# Mutating a minibinder against a Streptomyces WYL domain-containing protein

Target sequence: MSPKGWPVFGPFATDTEEIVAGWAKQLPYSDVRQLAHAIDTGEAVTVDYVATSGNRTLRTLSRLVLDPPHLEAWCHLRDAERVFTLSRIHGVMPG

Starting binder sequence: MSEEERRILEEKARKMIKALLRILSRPSSPGELMEAAMMVKEVLDDPDLLETFIKVSYENIEDPGDAEEFLKKAFKVPEDILGISQ

Predicted starting complex, target first:
């Protein structure tokens, strides 16, 4: 396993995991799996999102659409659909 | 402008922003870059669409800094690809 628990050899469990892993290299594998699962199932997910200012916020997201390098989602904080950058997600937890 | 006309213009801008985000955020073919250039030229030639495009960019893209960078990059595309000033 690599420093962040990334698979060094062998496939990711799903294609979504592979895509998320490639565009969100800052995430450990457990977070990649959680985000990929939420994308594939449509379940809500909460992410630690780092703005360009460096500010961190927790965002509960649903209706996820993966469009690398972006993630489209309904953002419950904003009560609106927003476009997030995958490389700014620094933590993933269940919804 | 009527509320209906505004909604139509916002939806058009939203579709353009998504396409431009996709083209400009990763390696793209000359054909895709030409498509981007033509989209941005249409925006720049229509004052109502331009105003709406800028507004919707900030409404759709979560980070204001990312929205600003997207707009700067997008508005340079016609010059870079078509050789026209903005």
């Amino acid at each position: 396993m690599s420093p962040k628990g990334w698979p060094v050899f062998g496939p990711f469990a799903t294609d979504t995991e592979e895509i998320v892993a490639g565009w969100a290299k800052q995430l450990p594998y457990s977070d990649v799996r959680q985000l990929a699962h939420a994308i594939d199932t449509g379940e809500a997910v909460t992410v630690d999102y780092v703005a360009t200012s460096g500010n961190r916020t927790l965002r509960t997201l649903s209706r996820l659409v993966l469009d690398p390098p972006h993630l489209e989602a309904w953002c419950h904080l904003r009560d609106a659909e927003r476009v997030f950058t995958l490389s700014r997600i620094h933590g993933v937890m269940p919804g | 402008m009527s509320e209906e006309e505004r909604r139509i213009l916002e939806e058009k801008a939203r579709k353009m922003i998504k396409a431009l985000l996709r083209i400009l955020s990763r390696p793209s073919s000359p054909g895709e870059l030409m498509e981007a250039a033509m989209m941005v030229k249409e925006v720049l030639d229509d004052p109502d669409l331009l105003e709406t495009f800028i507004k919707v960019s900030y409404e759709n893209i979560e980070d204001p800094g990312d929205a600003e960078e997207f707009l700067k990059k997008a508005f340079k595309v016609p010059e870079d690809i078509l050789g026209i000033s903005q």

All structures and outcomes here were predicted by a model, not measured in an assay.

## G31E

The first candidate replaced binder Gly31, which sat in helix 2 without steady target contact. The model suggested that G31E left affinity higher than before, and it joined the running best. Glu31 made no steady contact either, so the interface did not explain the gain; glutamate may have stabilized the helix better than flexible glycine.

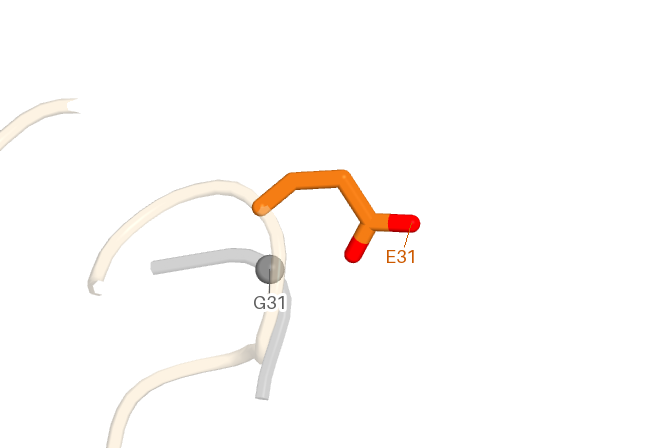
G31E, with the old side chain gray, the new one orange, and no target residues (otherwise blue) near enough to draw. Throughout, dashed lines are the polar contacts of just the one model drawn; the discussion ignores those that don't recur across predictions.

## N60M

Binder Asn60, in helix 3, formed a backbone-to-backbone hydrogen bond with target Val83. Basically, N60M pushed predicted binding nowhere, and it was set aside. Methionine kept that bond, which needs no particular side chain, and added no contacts.

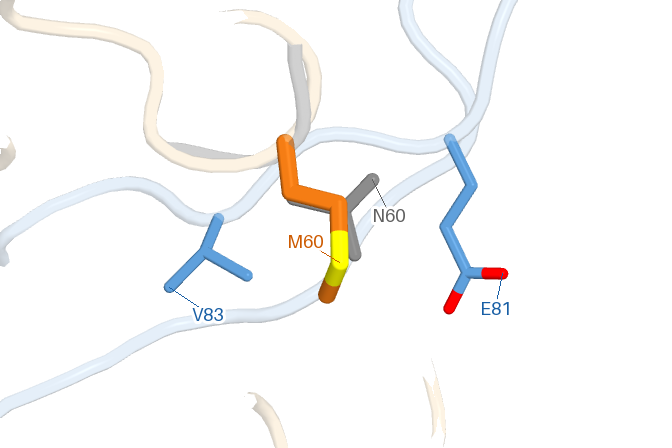
N60M beside target Glu81 and Val83.

## K18Y and R22Y

In binder helix 1, Lys18 formed salt bridges with target Glu72 and Glu81, and Arg22 with target Asp67. With both changed to tyrosine, predicted affinity fell far below the running best. The model could not place this candidate reliably. Losing both positive charges opposite an acidic patch was a likely cause.

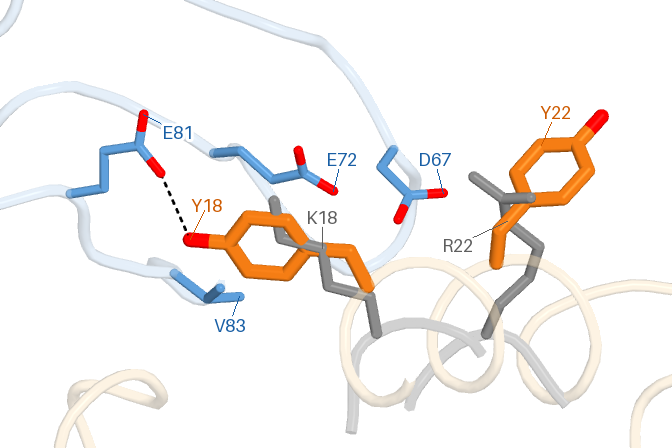
K18Y and R22Y with target Asp67, Glu72, Glu81 and Val83.

## N60M and D66V

This candidate paired N60M with a mutation of binder Asp66, in helix 4, which hydrogen-bonded to target Thr85 and formed a salt bridge with Arg88. The pair seemed unfavorable to predicted binding. Val66 only grazed target His70 and Thr85, and several binder contacts with target Arg82 disappeared, although binder Asp63 picked up a salt bridge to Arg88. Since N60M alone was neutral, losing the carboxylate at 66 probably did the damage.

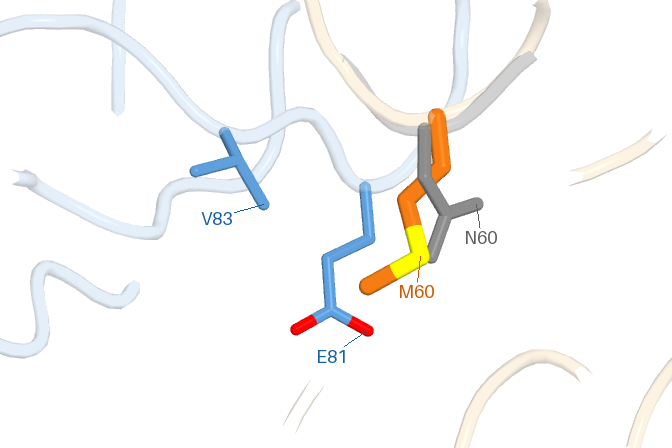
N60M, from the double mutant, beside target Glu81 and Val83.

## N60L

Binder Asn60, with its backbone bond to target Val83, next became leucine. Our model estimated that N60L greatly boosted binding, and it was carried forward. Leu60 kept the bond and packed against target Glu81 and Val83. Its branched, nonpolar side chain probably fitted the surface of this target strand better than asparagine or methionine.

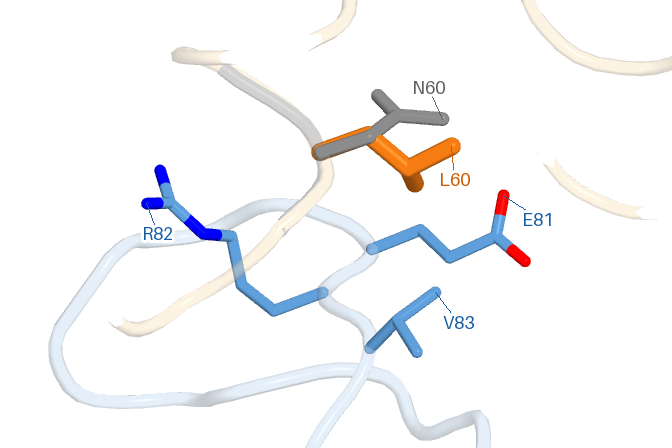
N60L with target Glu81, Arg82 and Val83.

## F75Y and S85P

Neither binder Phe75, in helix 4, nor binder Ser85, in a loop, steadily touched the target. The model suggested that F75Y with S85P left affinity about where it was, and neither was kept. Both new residues also stayed clear of the interface.

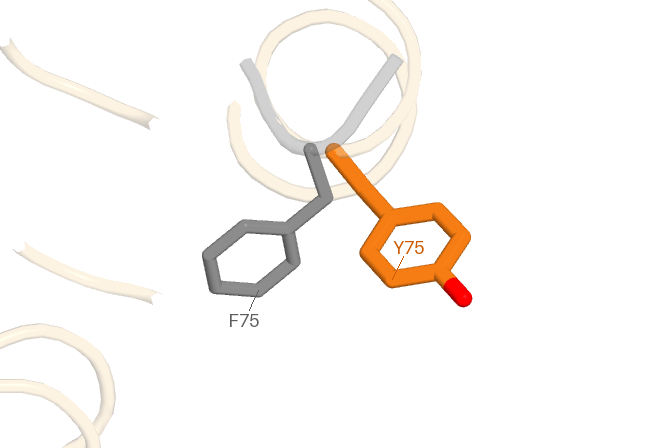
F75Y, with no target residue near enough to draw.

## K72T

Binder Lys72, in helix 4, had no lasting target contact. K72T essentially left predicted binding unmoved, so the running best stood. Threonine made no contact either, suggesting that this charge mattered little to recognition.

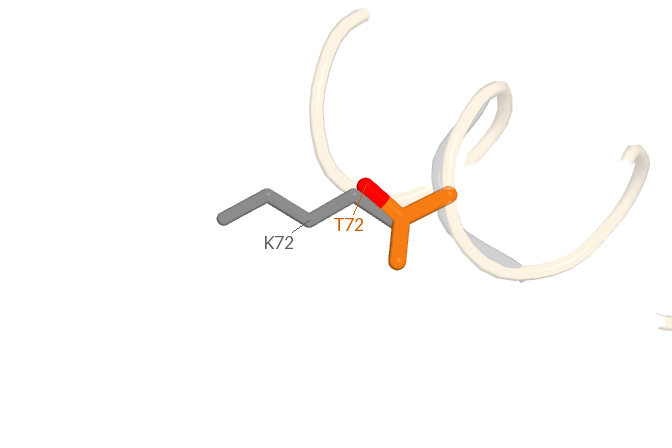
K72T, with no target residue close enough to show.

## Y58W and D66E

Binder Tyr58, in helix 3, made a backbone hydrogen bond to target Arg82, while binder Asp66 engaged target Thr85 and Arg88. Relative to the running best, Y58W with D66E raised predicted affinity, and both were carried forward. Trp58 had no steady target contact. Glu66 preserved the hydrogen bond and salt bridge and also packed against Arg88. Its extra reach may have helped, but neither mutation was tested alone.

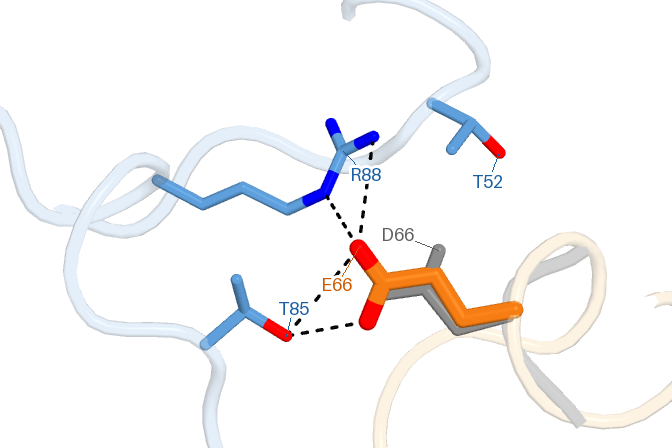
D66E with target Thr52, Thr85 and Arg88.

## K18I

Binder Lys18 lay against target Glu72 and paired its charge with Glu72 and Glu81. K18I appeared unfavorable to binding in the model and was dropped. Isoleucine retained the packing but lost both salt bridges, suggesting that nonpolar contact could not replace charge here.

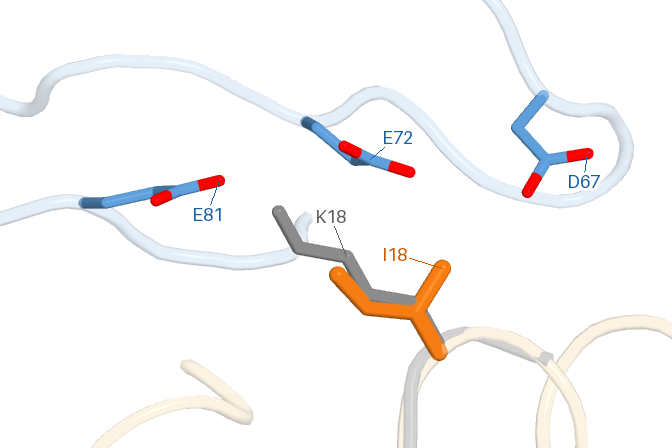
K18I with target Asp67, Glu72 and Glu81.

## L60M

In the running best, binder Leu60 packed against target Glu81, Arg82 and Val83. Our model estimated that L60M sharply diminished binding. Methionine kept the backbone bond but packed only on Val83, and binder Arg22 stopped packing against target Asp67. The slimmer, more flexible chain apparently covered less of the strand.

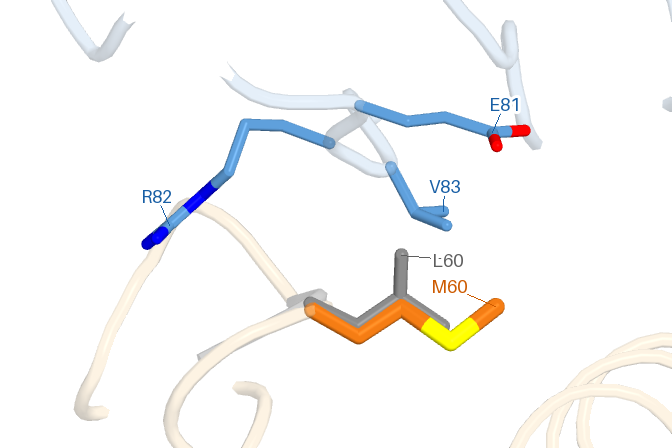
L60M with target Glu81, Arg82 and Val83.

## L60Y

Another candidate exchanged binder Leu60, resting on the same target strand, for tyrosine. The model suggested that L60Y left affinity far lower than before. Tyr60 kept all of leucine's partners, so its contacts did not explain the drop. Binder Arg22 again lost its packing on target Asp67, hinting that the bulky ring disturbed the fit nearby.

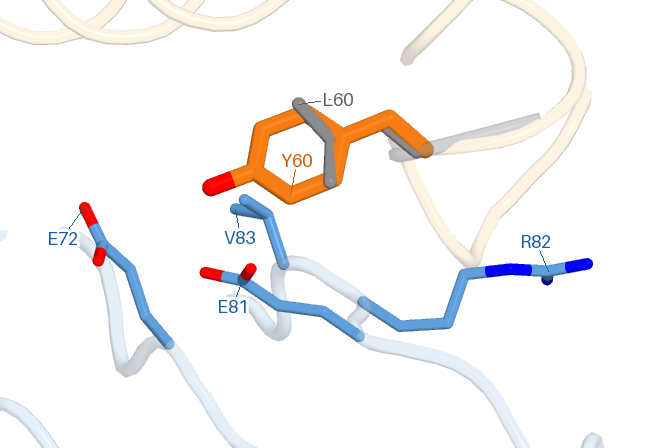
L60Y with target Glu72, Glu81, Arg82 and Val83.

## K18R and R22L

Binder Lys18 bridged target Glu72 and Glu81, while binder Arg22 packed and paired with target Asp67. Together, K18R and R22L pushed predicted binding steeply downward. Arg18 preserved lysine's contacts, but Leu22 lost Asp67 and merely brushed target Pro68. The missing salt bridge was the likelier cause, though the mutations were not separated.

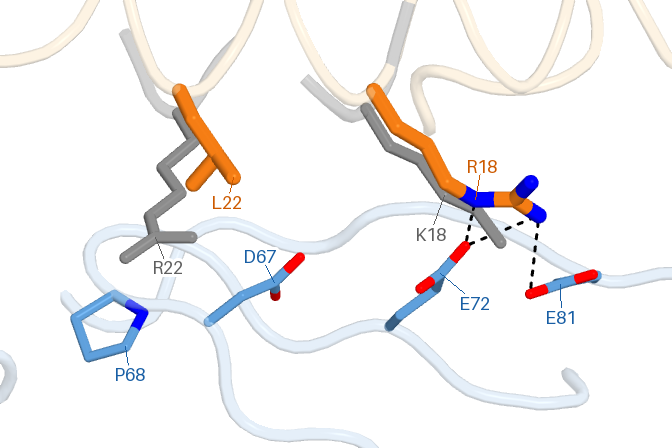
K18R and R22L with target Asp67, Pro68, Glu72 and Glu81.

## R26E

Binder Arg26, in a loop, hydrogen-bonded to the backbone of target Pro68. Against the running best, R26E lowered predicted affinity. Glu26 made no steady contact, and binder Arg22 no longer packed on target Asp67. Glutamate cannot donate a hydrogen bond to a backbone carbonyl, and Asp67 may also have repelled it.

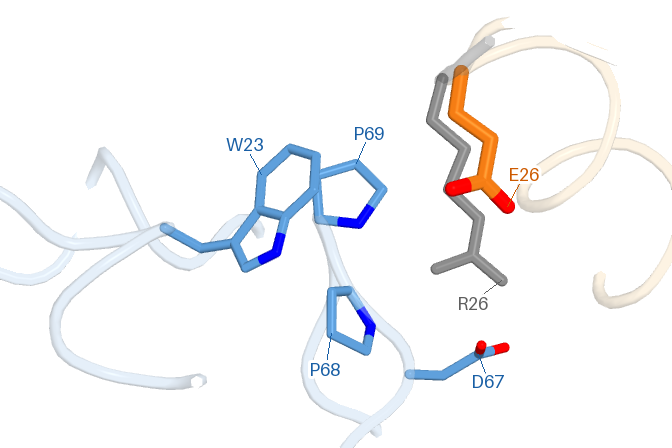
R26E with target Trp23, Asp67, Pro68 and Pro69.

## E59I and L60V

Binder Glu59 made a backbone hydrogen bond to target Arg82, next to Leu60 on the target strand. It seemed that E59I with L60V was strongly unfavorable to predicted binding. No trustworthy arrangement of the complex emerged, leaving the cause uncertain. Both new residues branch close to the backbone, which may have strained the end of helix 3.

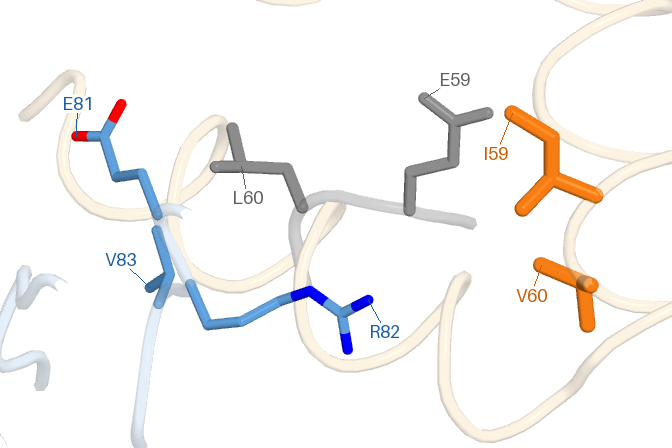
E59I and L60V laid onto the earlier design's pose, with target Glu81, Arg82 and Val83.

## L60I

This candidate swapped binder Leu60, lying across target Glu81, Arg82 and Val83, for its isomer. Our model estimated that L60I diminished binding. Isoleucine retained the backbone bond and packing with Val83 but lost the other two partners. With size unchanged, the position of the branch probably made the difference.

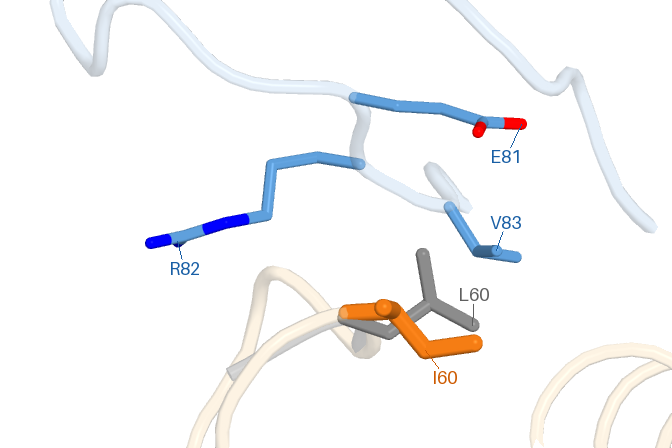
L60I with target Glu81, Arg82 and Val83.

## E66K

Binder Glu66 hydrogen-bonded to target Thr85 and both packed and paired with Arg88. The model suggested that E66K left affinity much lower than before. Lys66 scarcely reached Thr85, the binder shifted, and its Asp63 lost its hydrogen bonds to target Thr52. A positive charge facing Arg88 likely turned attraction into repulsion.

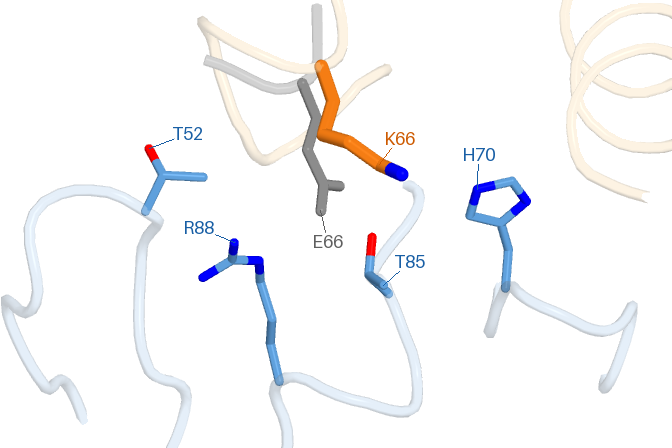
E66K with target Thr52, His70, Thr85 and Arg88.

## R14Y

Binder Arg14, in helix 1, only lightly touched target Glu81. R14Y drove predicted binding far downward. Tyr14 actually gained packing and a hydrogen bond with Glu81, while binder Arg22 lost its packing on target Asp67. Those changes did not clearly explain so large a drop; arginine may have supplied longer-range attraction to the acidic patch.

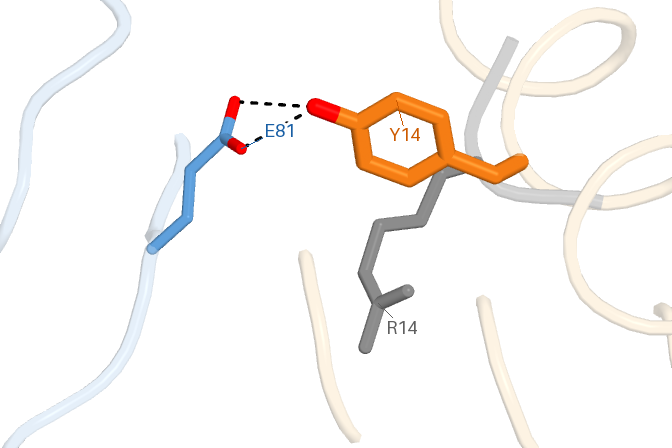
R14Y beside target Glu81.

## E62Q and D63S

In the loop after helix 3, binder Glu62 formed salt bridges with target Arg59, Arg78 and Arg82. Binder Asp63 packed against target Ala51 and Thr52 and hydrogen-bonded to the latter. Relative to the running best, E62Q with D63S greatly lowered predicted affinity. Gln62 kept the backbone bond to target Val83 but lost the salt bridges, and Ser63 retained only Ala51. New contacts with target Tyr49 apparently could not compensate, though the loss could not be assigned to either mutation alone.

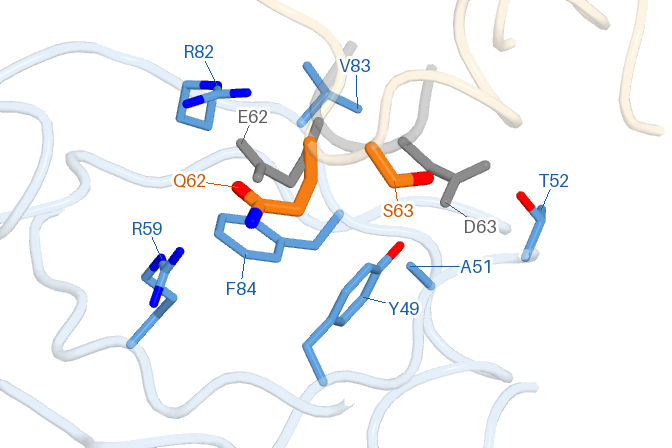
E62Q and D63S with target Tyr49, Ala51, Thr52, Arg59, Arg82, Val83 and Phe84.

## The final design and what the target wants

The best design carried G31E, Y58W, N60L and D66E. It was predicted to bind far better than the start, with a confidently modelled interface.

Final binder sequence: MSEEERRILEEKARKMIKALLRILSRPSSPEELMEAAMMVKEVLDDPDLLETFIKVSWELIEDPGEAEEFLKKAFKVPEDILGISQ

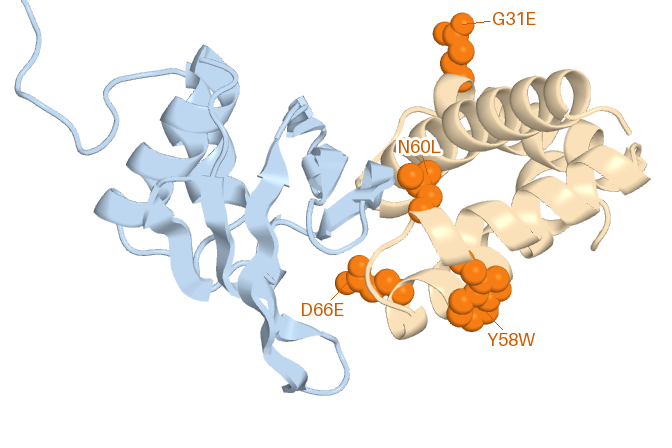
The final complex, with the target pale blue, the binder pale orange and the mutated side chains as orange spheres.

The predictions favored leucine at binder position 60, covering target Glu81, Arg82 and Val83, with backbone bonds from binder residues 60 and 62 to Val83. Asparagine, methionine, isoleucine and tyrosine all fared worse at 60, so shape seemed to matter more than hydrophobicity alone.

Around that anchor, they favored complementary charges. Binder Lys18 and Arg22 faced target Glu72, Glu81 and Asp67, supported by binder Arg14 and Arg26, while binder Leu21 and Ser25 packed on target His70, Val83 and Pro69. On the acidic side of the binder, Glu62 met the target's arginine cluster, Asp63 held target Thr52, and Glu66 engaged target Thr85 and Arg88.

The predictions argued against neutralizing or reversing these charges, even when a replacement added contacts. Away from the interface, they favored glutamate over glycine at binder position 31 and were indifferent to the mutations tried at 72, 75 and 85.